Reshaping a nanobody against a heavy metal transport/detoxification protein

The surface this nanobody covers consists of one face of a helix, a short loop and a strand rich in lysine and arginine. It belongs to a heavy metal transport/detoxification protein from Propionibacteriaceae, possibly a single domain of it. All structures and binding effects here are a prediction model's estimates, not measurements.

Target: MKSKYVVTGMTCGHCVNHVTEEVSALPGVRKVKVKLDDGSMAITSAEPIDFDAIKAAVTEAGEDYQVQPA

Starting nanobody: QVQLVESGGGSVQAGGSLRLSCAASGKTSSIQTYGWFRQAPGKEREGVAALNRRGDRTYYADSVKGRFTVSLDNAKNTVYLQMNSLKPEDTALYYCAAAVYYGIELDEYEDYDYWGQGTQVTVSA

The predicted pose of the binder on its target:
Amino acid sequence: MKSKYVVTGMTCGHCVNHVTEEVSALPGVRKVKVKLDDGSMAITSAEPIDFDAIKAAVTEAGEDYQVQPA
Amino acid sequence: QVQLVESGGGSVQAGGSLRLSCAASGKTSSIQTYGWFRQAPGKEREGVAALNRRGDRTYYADSVKGRFTVSLDNAKNTVYLQMNSLKPEDTALYYCAAAVYYGIELDEYEDYDYWGQGTQVTVSA
């Protein structure tokens, strides 16, 4: 299962690491690819992940970050 | 960028143990996943174990579960593979690998960005 999002508010490589860490901790996540230059985030998971859970994980990485479905 | 250097390989009799080390240097803060792979003569490279950058999520091939343990020493930027109860079938060239994206599945070695040169493990009957 692949899902795609756009994360805004990330300004450095540490931001990417924090988002990756929080999203990868969600149950069933197998892969997370986050890119700084365009804010894209691709998630591979066993089952669909509730968007509210993704928003919470991104907010945990940084309160100023926002995420929307791509 | 990132360099990976394996050590600890050698020859051992069946039932023995070896501990492999993989020292990472360079831009190691960008690494999200470490993995161990192996390739026996005449076979395709296969995943053995993987762990995330925090060292708290691990994954193992079924053939090594209960015998091998992967771990990370963040202070030394060194990944270890403790191999116990070794069998002749474990004979292979063992590679350390690292990826800048998170992914602990073992069947997609193409997702790994950096590779060591390999260390030979030989297990005799």
């Amino acid at each position: 299962m692949k899902s795609k999002y756009v994360v805004t508010g990330m300004t450095c490589g540490h931001c990417v690491n924090h988002v990756t860490e929080e999203v990868s901790a969600l149950p069933g996540v197998r892969k997370v690819k986050v890119k700084l230059d365009d804010g894209s985030m691709a998630i591979t998971s066993a089952e669909p992940i509730d968007f509210d859970a993704i928003k919470a994980a991104v907010t945990e990485a940084g309160e100023d970050y926002q995420v929307q479905p791509a | 960028q990132v360099q990976l250097v394996e050590s600890g390989g050698g020859s051992v009799q069946a039932g023995g143990s070896l501990r492999l080390s993989c020292a990472a240097s360079g831009k190691t803060s960008s690494i999200q996943t470490y993995g161990w792979f192996r390739q026996a003569p005449g076979k395709e490279r296969e995943g053995v174990a993987a762990l995330n950058r925090r060292g708290d999520r691990t994954y193992y091939a079924d053939s090594v579960k209960g015998r091998f343990t992967v771990s990370l020493d963040n202070a030394k930027n060194t990944v270890y593979l403790q191999m116990n109860s070794l069998k002749p079938e474990d004979t292979a060239l063992y590679y350390c690998a690292a990826a800048v994206y998170y992914g602990i599945e073992l069947d997609e070695y193409e997702d790994y960005d950096y590779w060591g040169q390999g260390t030979q493990v030989t297990v005799s009957a």

Numbering is sequential along each chain, not by an antibody scheme. Replaced residues are always the binder's, and the residues they touch are the target's. Each candidate is built on, and compared with, the best design so far.

1. Problem: Glu108 in CDR3 has no steady target contact. With Glu108 to Asp, is predicted binding tightened or loosened? Solution: Greatly loosened, by the look of it. No reliable pose emerges, and the contacts do not explain why a shorter acid costs so much.

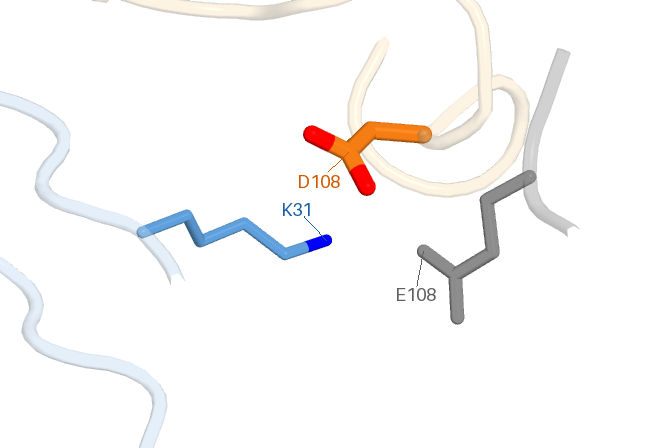
Glu108 to Asp near target Lys31, with the old side chain gray, the new one orange and target residues blue. Each close-up shows one of several predicted models, with close polar atoms joined by dashes; the text counts only contacts that most of the models share.

2. Problem: Tyr102 in CDR3 lies against Ser24, Arg30, Lys31 and Val32, pairing backbones with Val32. Would Tyr102 to Phe be preferred for engaging the target? Solution: No; neither is predicted to bind better. Phe keeps these contacts and adds Val29, so the hydroxyl seems dispensable here.

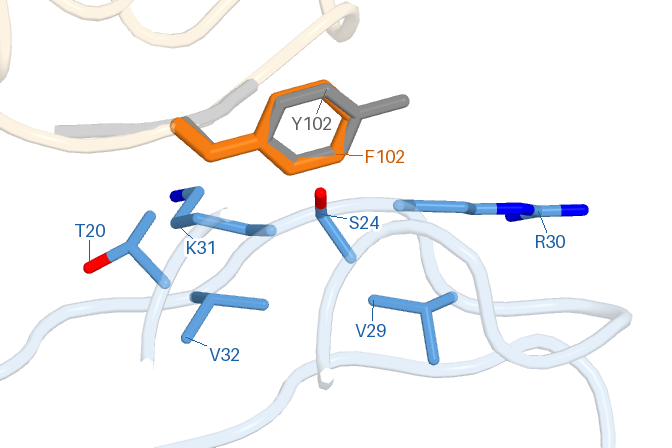
Tyr102 to Phe among target Ser24 and Val29 through Val32.

3. Problem: Gln32 in CDR1 hydrogen-bonds to Asn17 and rests on Thr20, both in the helix. Is Gln32 to Leu an improvement or a regression in modelled binding? Solution: A regression, with an uncertain pose. Leu cannot make that hydrogen bond and perhaps fits too poorly to compensate.

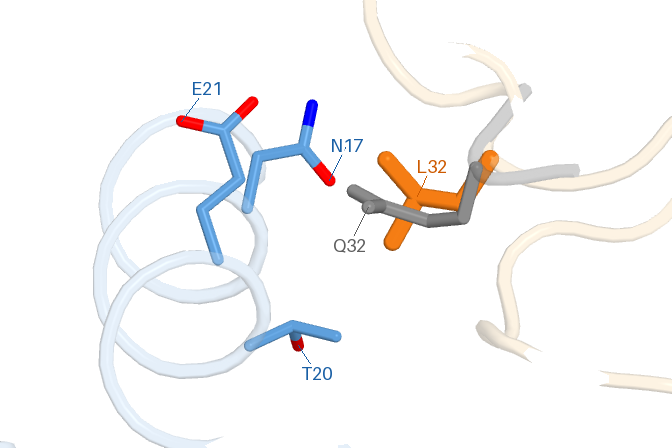
Gln32 to Leu beside target Asn17, Thr20 and Glu21.

4. Problem: Asp111 in CDR3 forms salt bridges with Lys31 and Lys33 on the strand. Does Asp111 to Arg tighten or loosen predicted binding? Solution: It loosens it, leaving no dependable pose. A positive charge facing two lysines is probably repelled.

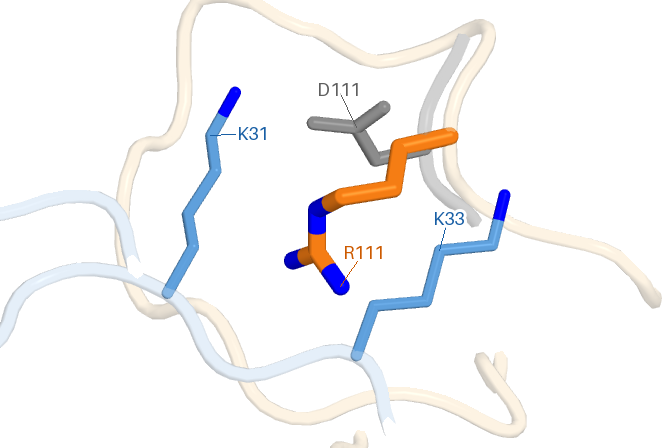
Asp111 to Arg beside target Lys31 and Lys33.

5. Problem: Gln32 touches Asn17 and Thr20, CDR2's Arg53 forms a salt bridge with Glu21, CDR3's Tyr101 leans on Lys33, and Asp111 pairs with Lys31 and Lys33. Would a candidate with Gln32 to Ser, Arg53 to Lys, Tyr101 to Ile and Asp111 to Asn be preferred? Solution: No, the best design so far is predicted to bind far better. The pose becomes unreliable, perhaps because helix and strand contacts are disturbed together.

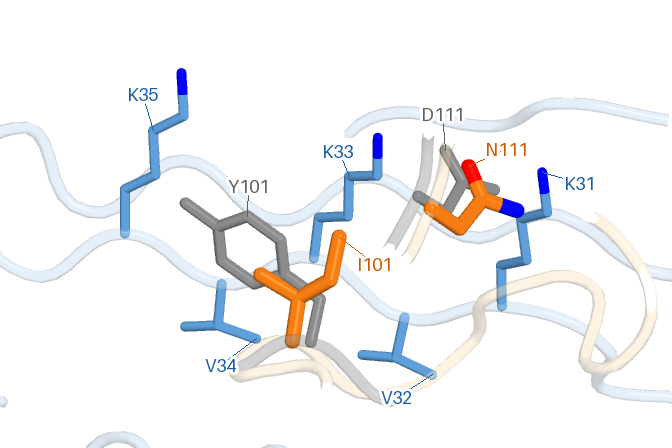
Tyr101 to Ile and Asp111 to Asn, laid onto the earlier pose, near target Lys31 through Lys35.

6. Problem: The backbone of CDR1's Ser29 bonds to Asn17, while Arg53 holds Glu21 and Tyr101 and Tyr102 cover the strand. Do Ser29 to Asp, Arg53 to Leu, Tyr101 to His and Tyr102 to Leu together improve modelled binding? Solution: No, this is a large regression with no trustworthy pose. Losing a salt bridge and both tyrosines may contribute, but no single replacement can be blamed.

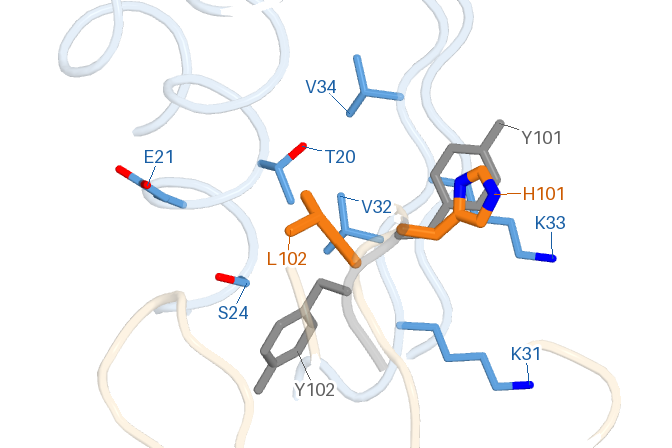
Tyr102 to Leu and Tyr101 to His, laid onto the earlier pose, near target Ser24 and Lys31 through Val34.

7. Problem: Ile104 in CDR3 only grazes Arg30. With Ile104 to Leu, is predicted binding tightened or loosened? Solution: Tightened, and Leu104 is carried forward. It still only grazes Arg30, but binder Arg53 now touches Asn17, so the benefit may be indirect.

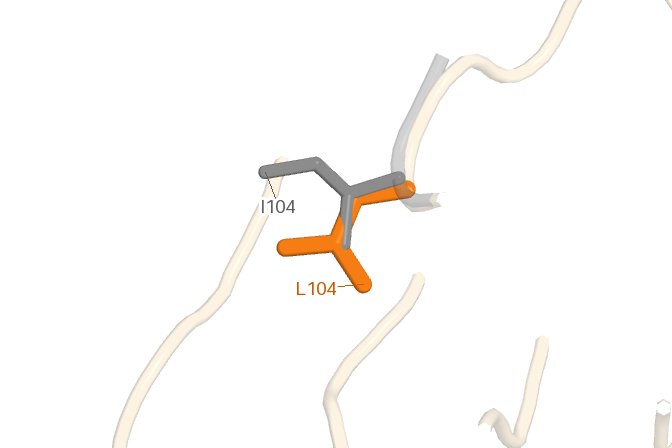
Ile104 to Leu, with no target residue close enough to be drawn.

8. Problem: Tyr102 still touches Ser24 and Arg30 through Val32. Would Tyr102 to Phe be preferred alongside Leu104? Solution: No, the tyrosine version is expected to bind better. Phe keeps the same contacts, but binder Arg53 leaves Asn17. Nothing local explains the setback.

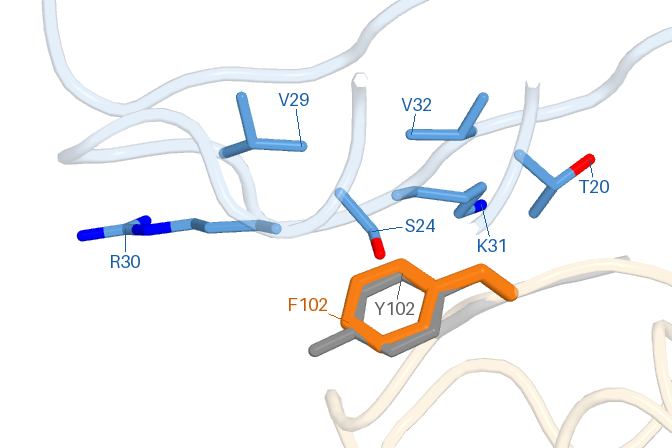
Tyr102 to Phe near target Thr20, Ser24 and Val29 through Val32.

9. Problem: Glu105 in CDR3 lies along Arg30 and forms a salt bridge with it. Is Glu105 to Asp an improvement or a regression? Solution: Neither; predicted binding is on par. The shorter Asp loses the packing but keeps the bridge, suggesting that either acid serves. Binder Arg53 also loses its bridge to Glu21.

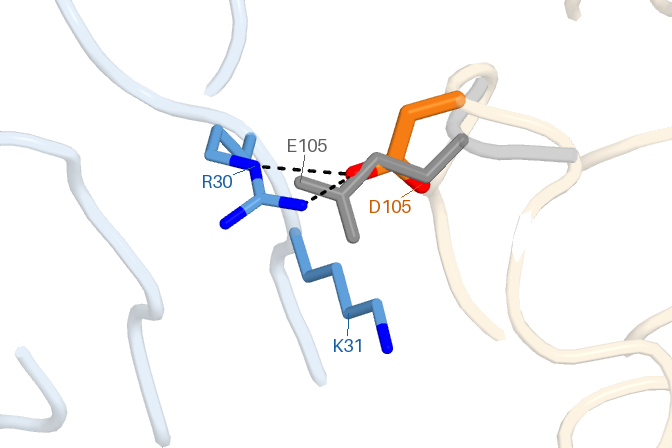
Glu105 to Asp beside target Arg30 and Lys31.

10. Problem: Arg53 touches Asn17 and Glu21, its neighbor Arg54 touches Glu21, Tyr101 rests on Lys33 and Lys35, and Asp111 pairs with Lys31 and Lys33. Do Arg53 to Val, Arg54 to Lys, Tyr101 to Pro and Asp111 to Gly tighten or loosen predicted binding? Solution: They loosen it greatly, and no clear pose remains. Salt bridges are removed, and Pro and Gly may distort CDR3.

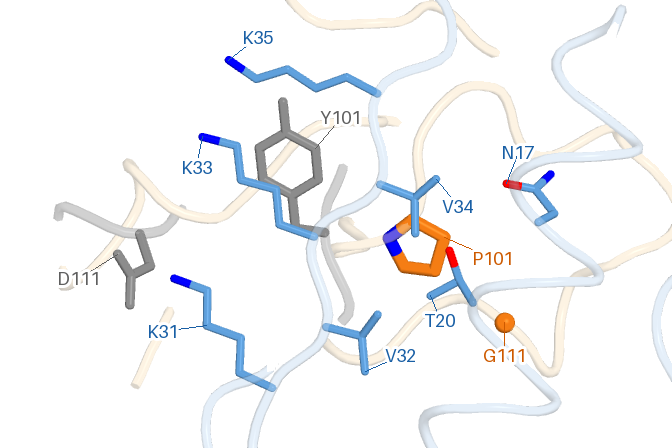
Tyr101 to Pro and Asp111 to Gly near target Lys31 through Lys35.

11. Problem: Gln32 touches Asn17 and Thr20. In CDR3, Gly103 brushes Arg30 and Lys31, Asp111 pairs with Lys31 and Lys33, and Asp113 has no steady contact. Would Gln32 to Ile, Gly103 to Asp, Asp111 to Trp and Asp113 to Gln together be preferred? Solution: Yes, this candidate is predicted to bind better, and all four are kept. Ile32 covers Asn17, Thr20 and Glu21, Asp103 meets Lys31, Trp111 lies across Lys31, Val32 and Lys33, and Gln113 makes no steady contact. Binder Leu104 now pairs backbones with Arg30. Broader packing may outweigh the lost polar bonds, though the credit belongs to the group.

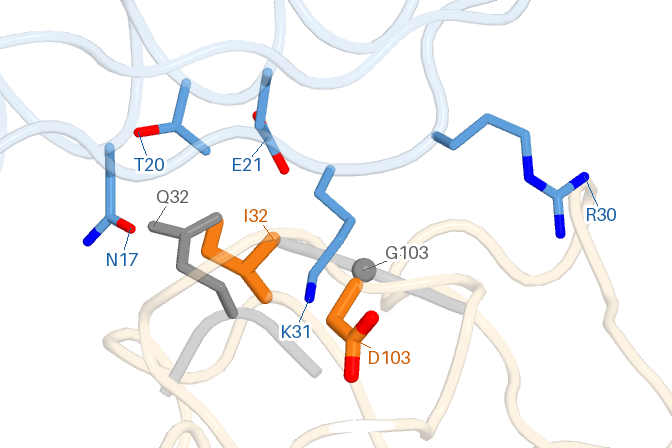
Gln32 to Ile and Gly103 to Asp near target Asn17, Thr20, Glu21, Arg30 and Lys31.

12. Problem: Tyr102 now touches Ser24 and Val29 through Val32. Is Tyr102 to Phe an improvement or a regression in this setting? Solution: A predicted improvement, and Phe102 is kept. Its contacts are unchanged, while the backbone of binder Ser30 gains a hydrogen bond to Asn17. The hydroxyl's value apparently depends on the surrounding design.

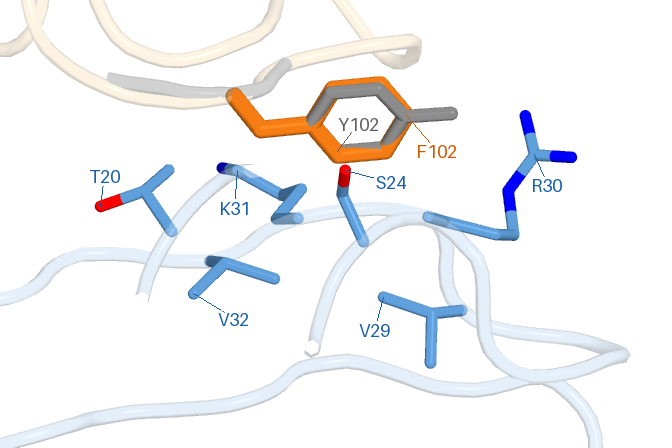
Tyr102 to Phe against target Ser24 and Val29 through Val32.

13. Problem: Ile32 covers the helix, Asp103 skims Arg30 and Lys31, Glu105 touches both and bridges to Arg30, and Trp111 spans Lys31 through Lys33. Do Ile32 to Asn, Asp103 to Ser, Glu105 to Asp and Trp111 to Glu tighten or loosen predicted binding? Solution: They loosen it greatly. Asn32 bonds to Asn17, Ser103 touches Lys31 and Glu111 bridges both lysines, but Asp105 hardly reaches Arg30. The new polar bonds probably cannot repay the lost packing and acidic contacts.

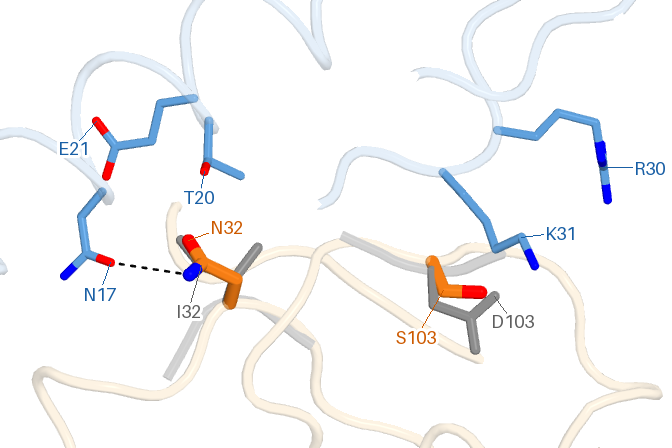
Ile32 to Asn and Asp103 to Ser near target Asn17, Thr20, Glu21, Arg30 and Lys31.

14. Problem: Ser29 now makes only glancing contact with Asn17. Would Ser29 to Phe be preferred? Solution: No; neither is expected to bind better. The ring reaches His14, but binder Ser30 loses its bond to Asn17, possibly an even trade.

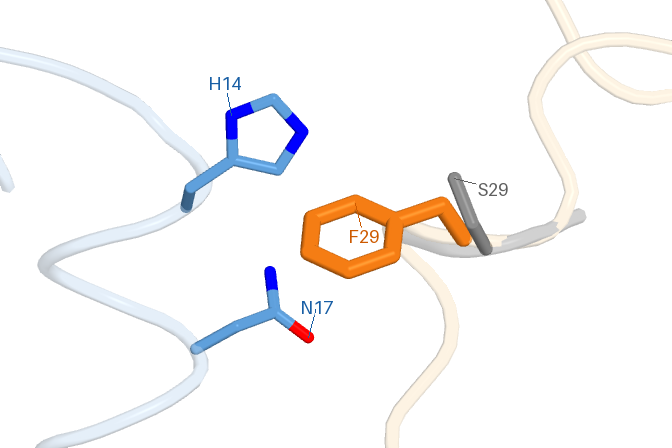
Ser29 to Phe near target His14 and Asn17.

15. Problem: Asp103 lightly touches Arg30 and Lys31. Is Asp103 to Asn an improvement or a regression? Solution: A large predicted regression. Asn rests on Lys31, but binder Ser30 and Arg53 lose hydrogen bonds to Asn17, and Ile32 leaves Glu21. Since the shapes are so alike, the negative charge probably matters beside this basic stretch, even without a salt bridge.

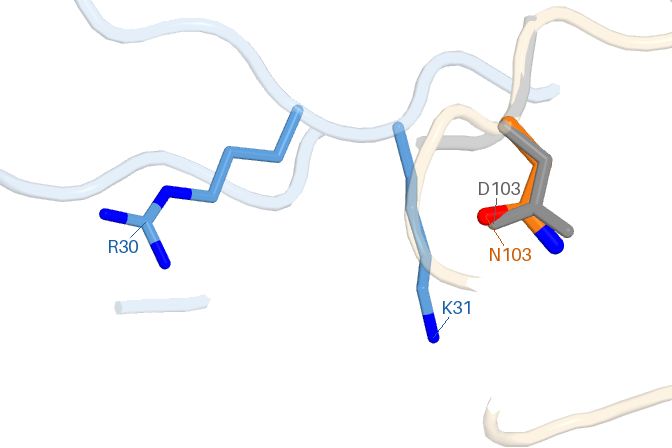
Asp103 to Asn beside target Arg30 and Lys31.

16. Problem: Glu108 now forms a salt bridge with Lys31. With Glu108 to Gln, is predicted binding tightened or loosened? Solution: Seemingly neither. Gln hydrogen-bonds to Lys31 instead, so this charge appears optional.

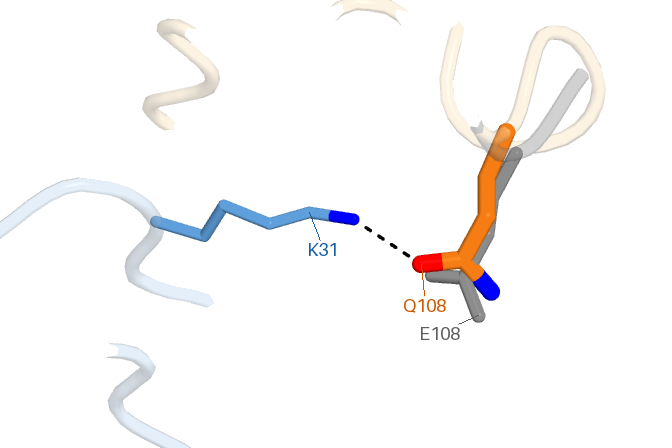
Glu108 to Gln beside target Lys31.

17. Problem: Glu108 retains its bridge to Lys31. Would Glu108 to Asp be preferred? Solution: No; the two are predicted to bind about equally, although Asp makes no steady contact. Perhaps this interface absorbs a change that the starting one could not.

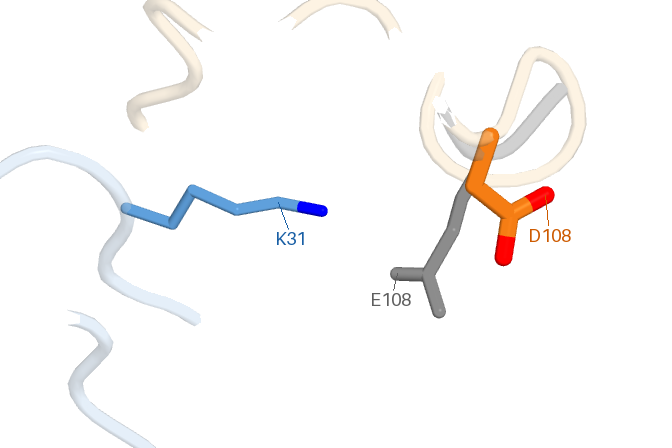
Glu108 to Asp near target Lys31.

18. Problem: Tyr59 in CDR2 just brushes Arg30. Is Tyr59 to Met an improvement or a regression? Solution: A large regression in modelled binding. Met has no steady contact, binder Ser30 and Arg53 lose bonds to Asn17, and Leu104 loses one to Arg30. The ring may support the binding loops.

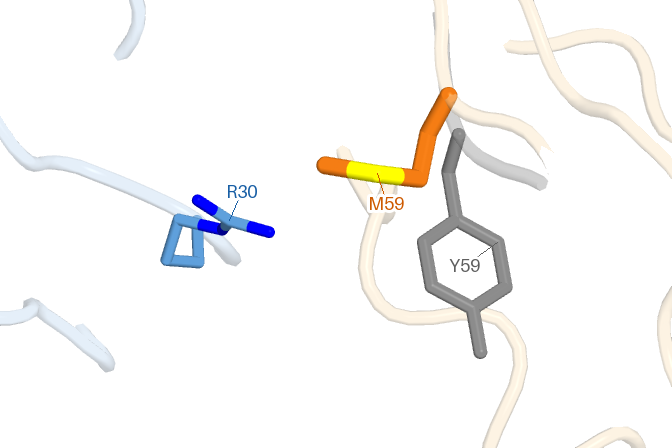
Tyr59 to Met near target Arg30.

19. Problem: Leu104 hydrogen-bonds to Arg30 through its backbone. With Leu104 to Ile, is predicted binding tightened or loosened? Solution: Seemingly neither. Ile keeps the backbone pairing and rests against Arg30, though binder Ser30 and Arg53 lose bonds to Asn17. Leucine's earlier advantage seems to depend on context.

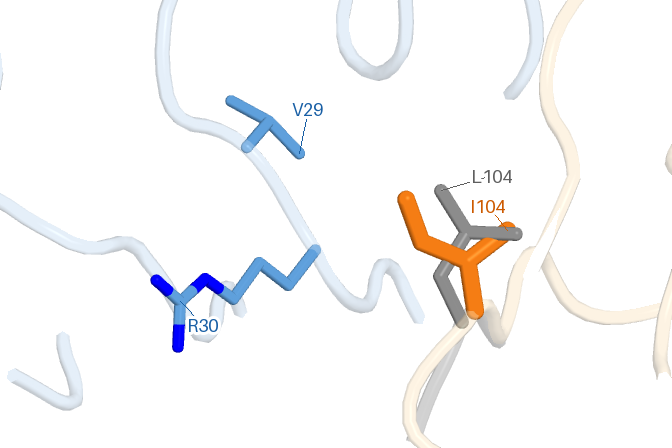
Leu104 to Ile beside target Val29 and Arg30.

The best design overall is candidate 12, carrying Ile32, Phe102, Asp103, Leu104, Trp111 and Gln113. It has a confidently modelled interface and is predicted to bind far better than the start.

Final nanobody: QVQLVESGGGSVQAGGSLRLSCAASGKTSSIITYGWFRQAPGKEREGVAALNRRGDRTYYADSVKGRFTVSLDNAKNTVYLQMNSLKPEDTALYYCAAAVYFDLELDEYEWYQYWGQGTQVTVSA

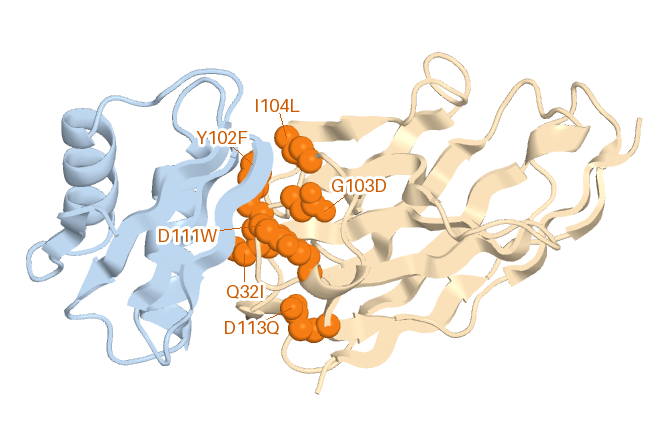
The final complex, with the target pale blue, the binder pale orange and side chains that differ from the start as orange spheres.

Along the target's strand, the predictions favor an aromatic ring at binder position 102 and backbone pairing from positions 102 and 104 to Val32 and Arg30. They favor acids at 103 and 105, near Arg30 and Lys31. Binder Asp107 and Glu108 also pair with Lys31, though 108 tolerates change in the final design. On the target's helix, the favored design uses Arg53 to hold Asn17 and Glu21, and Arg57 to bond to the backbone at Ser24 and nearby Val29. Its Ile32 covers the helix while Tyr101 and Trp111 lie against the strand's lysines, although Ile32 and Trp111 succeed only as part of a group.

The predictions argue against Arg at binder position 111, Leu at 32, neutralizing Asp103 and trading Tyr59 for Met. They also discourage treating a light contact as expendable, or assuming that a replacement behaves alike in every design.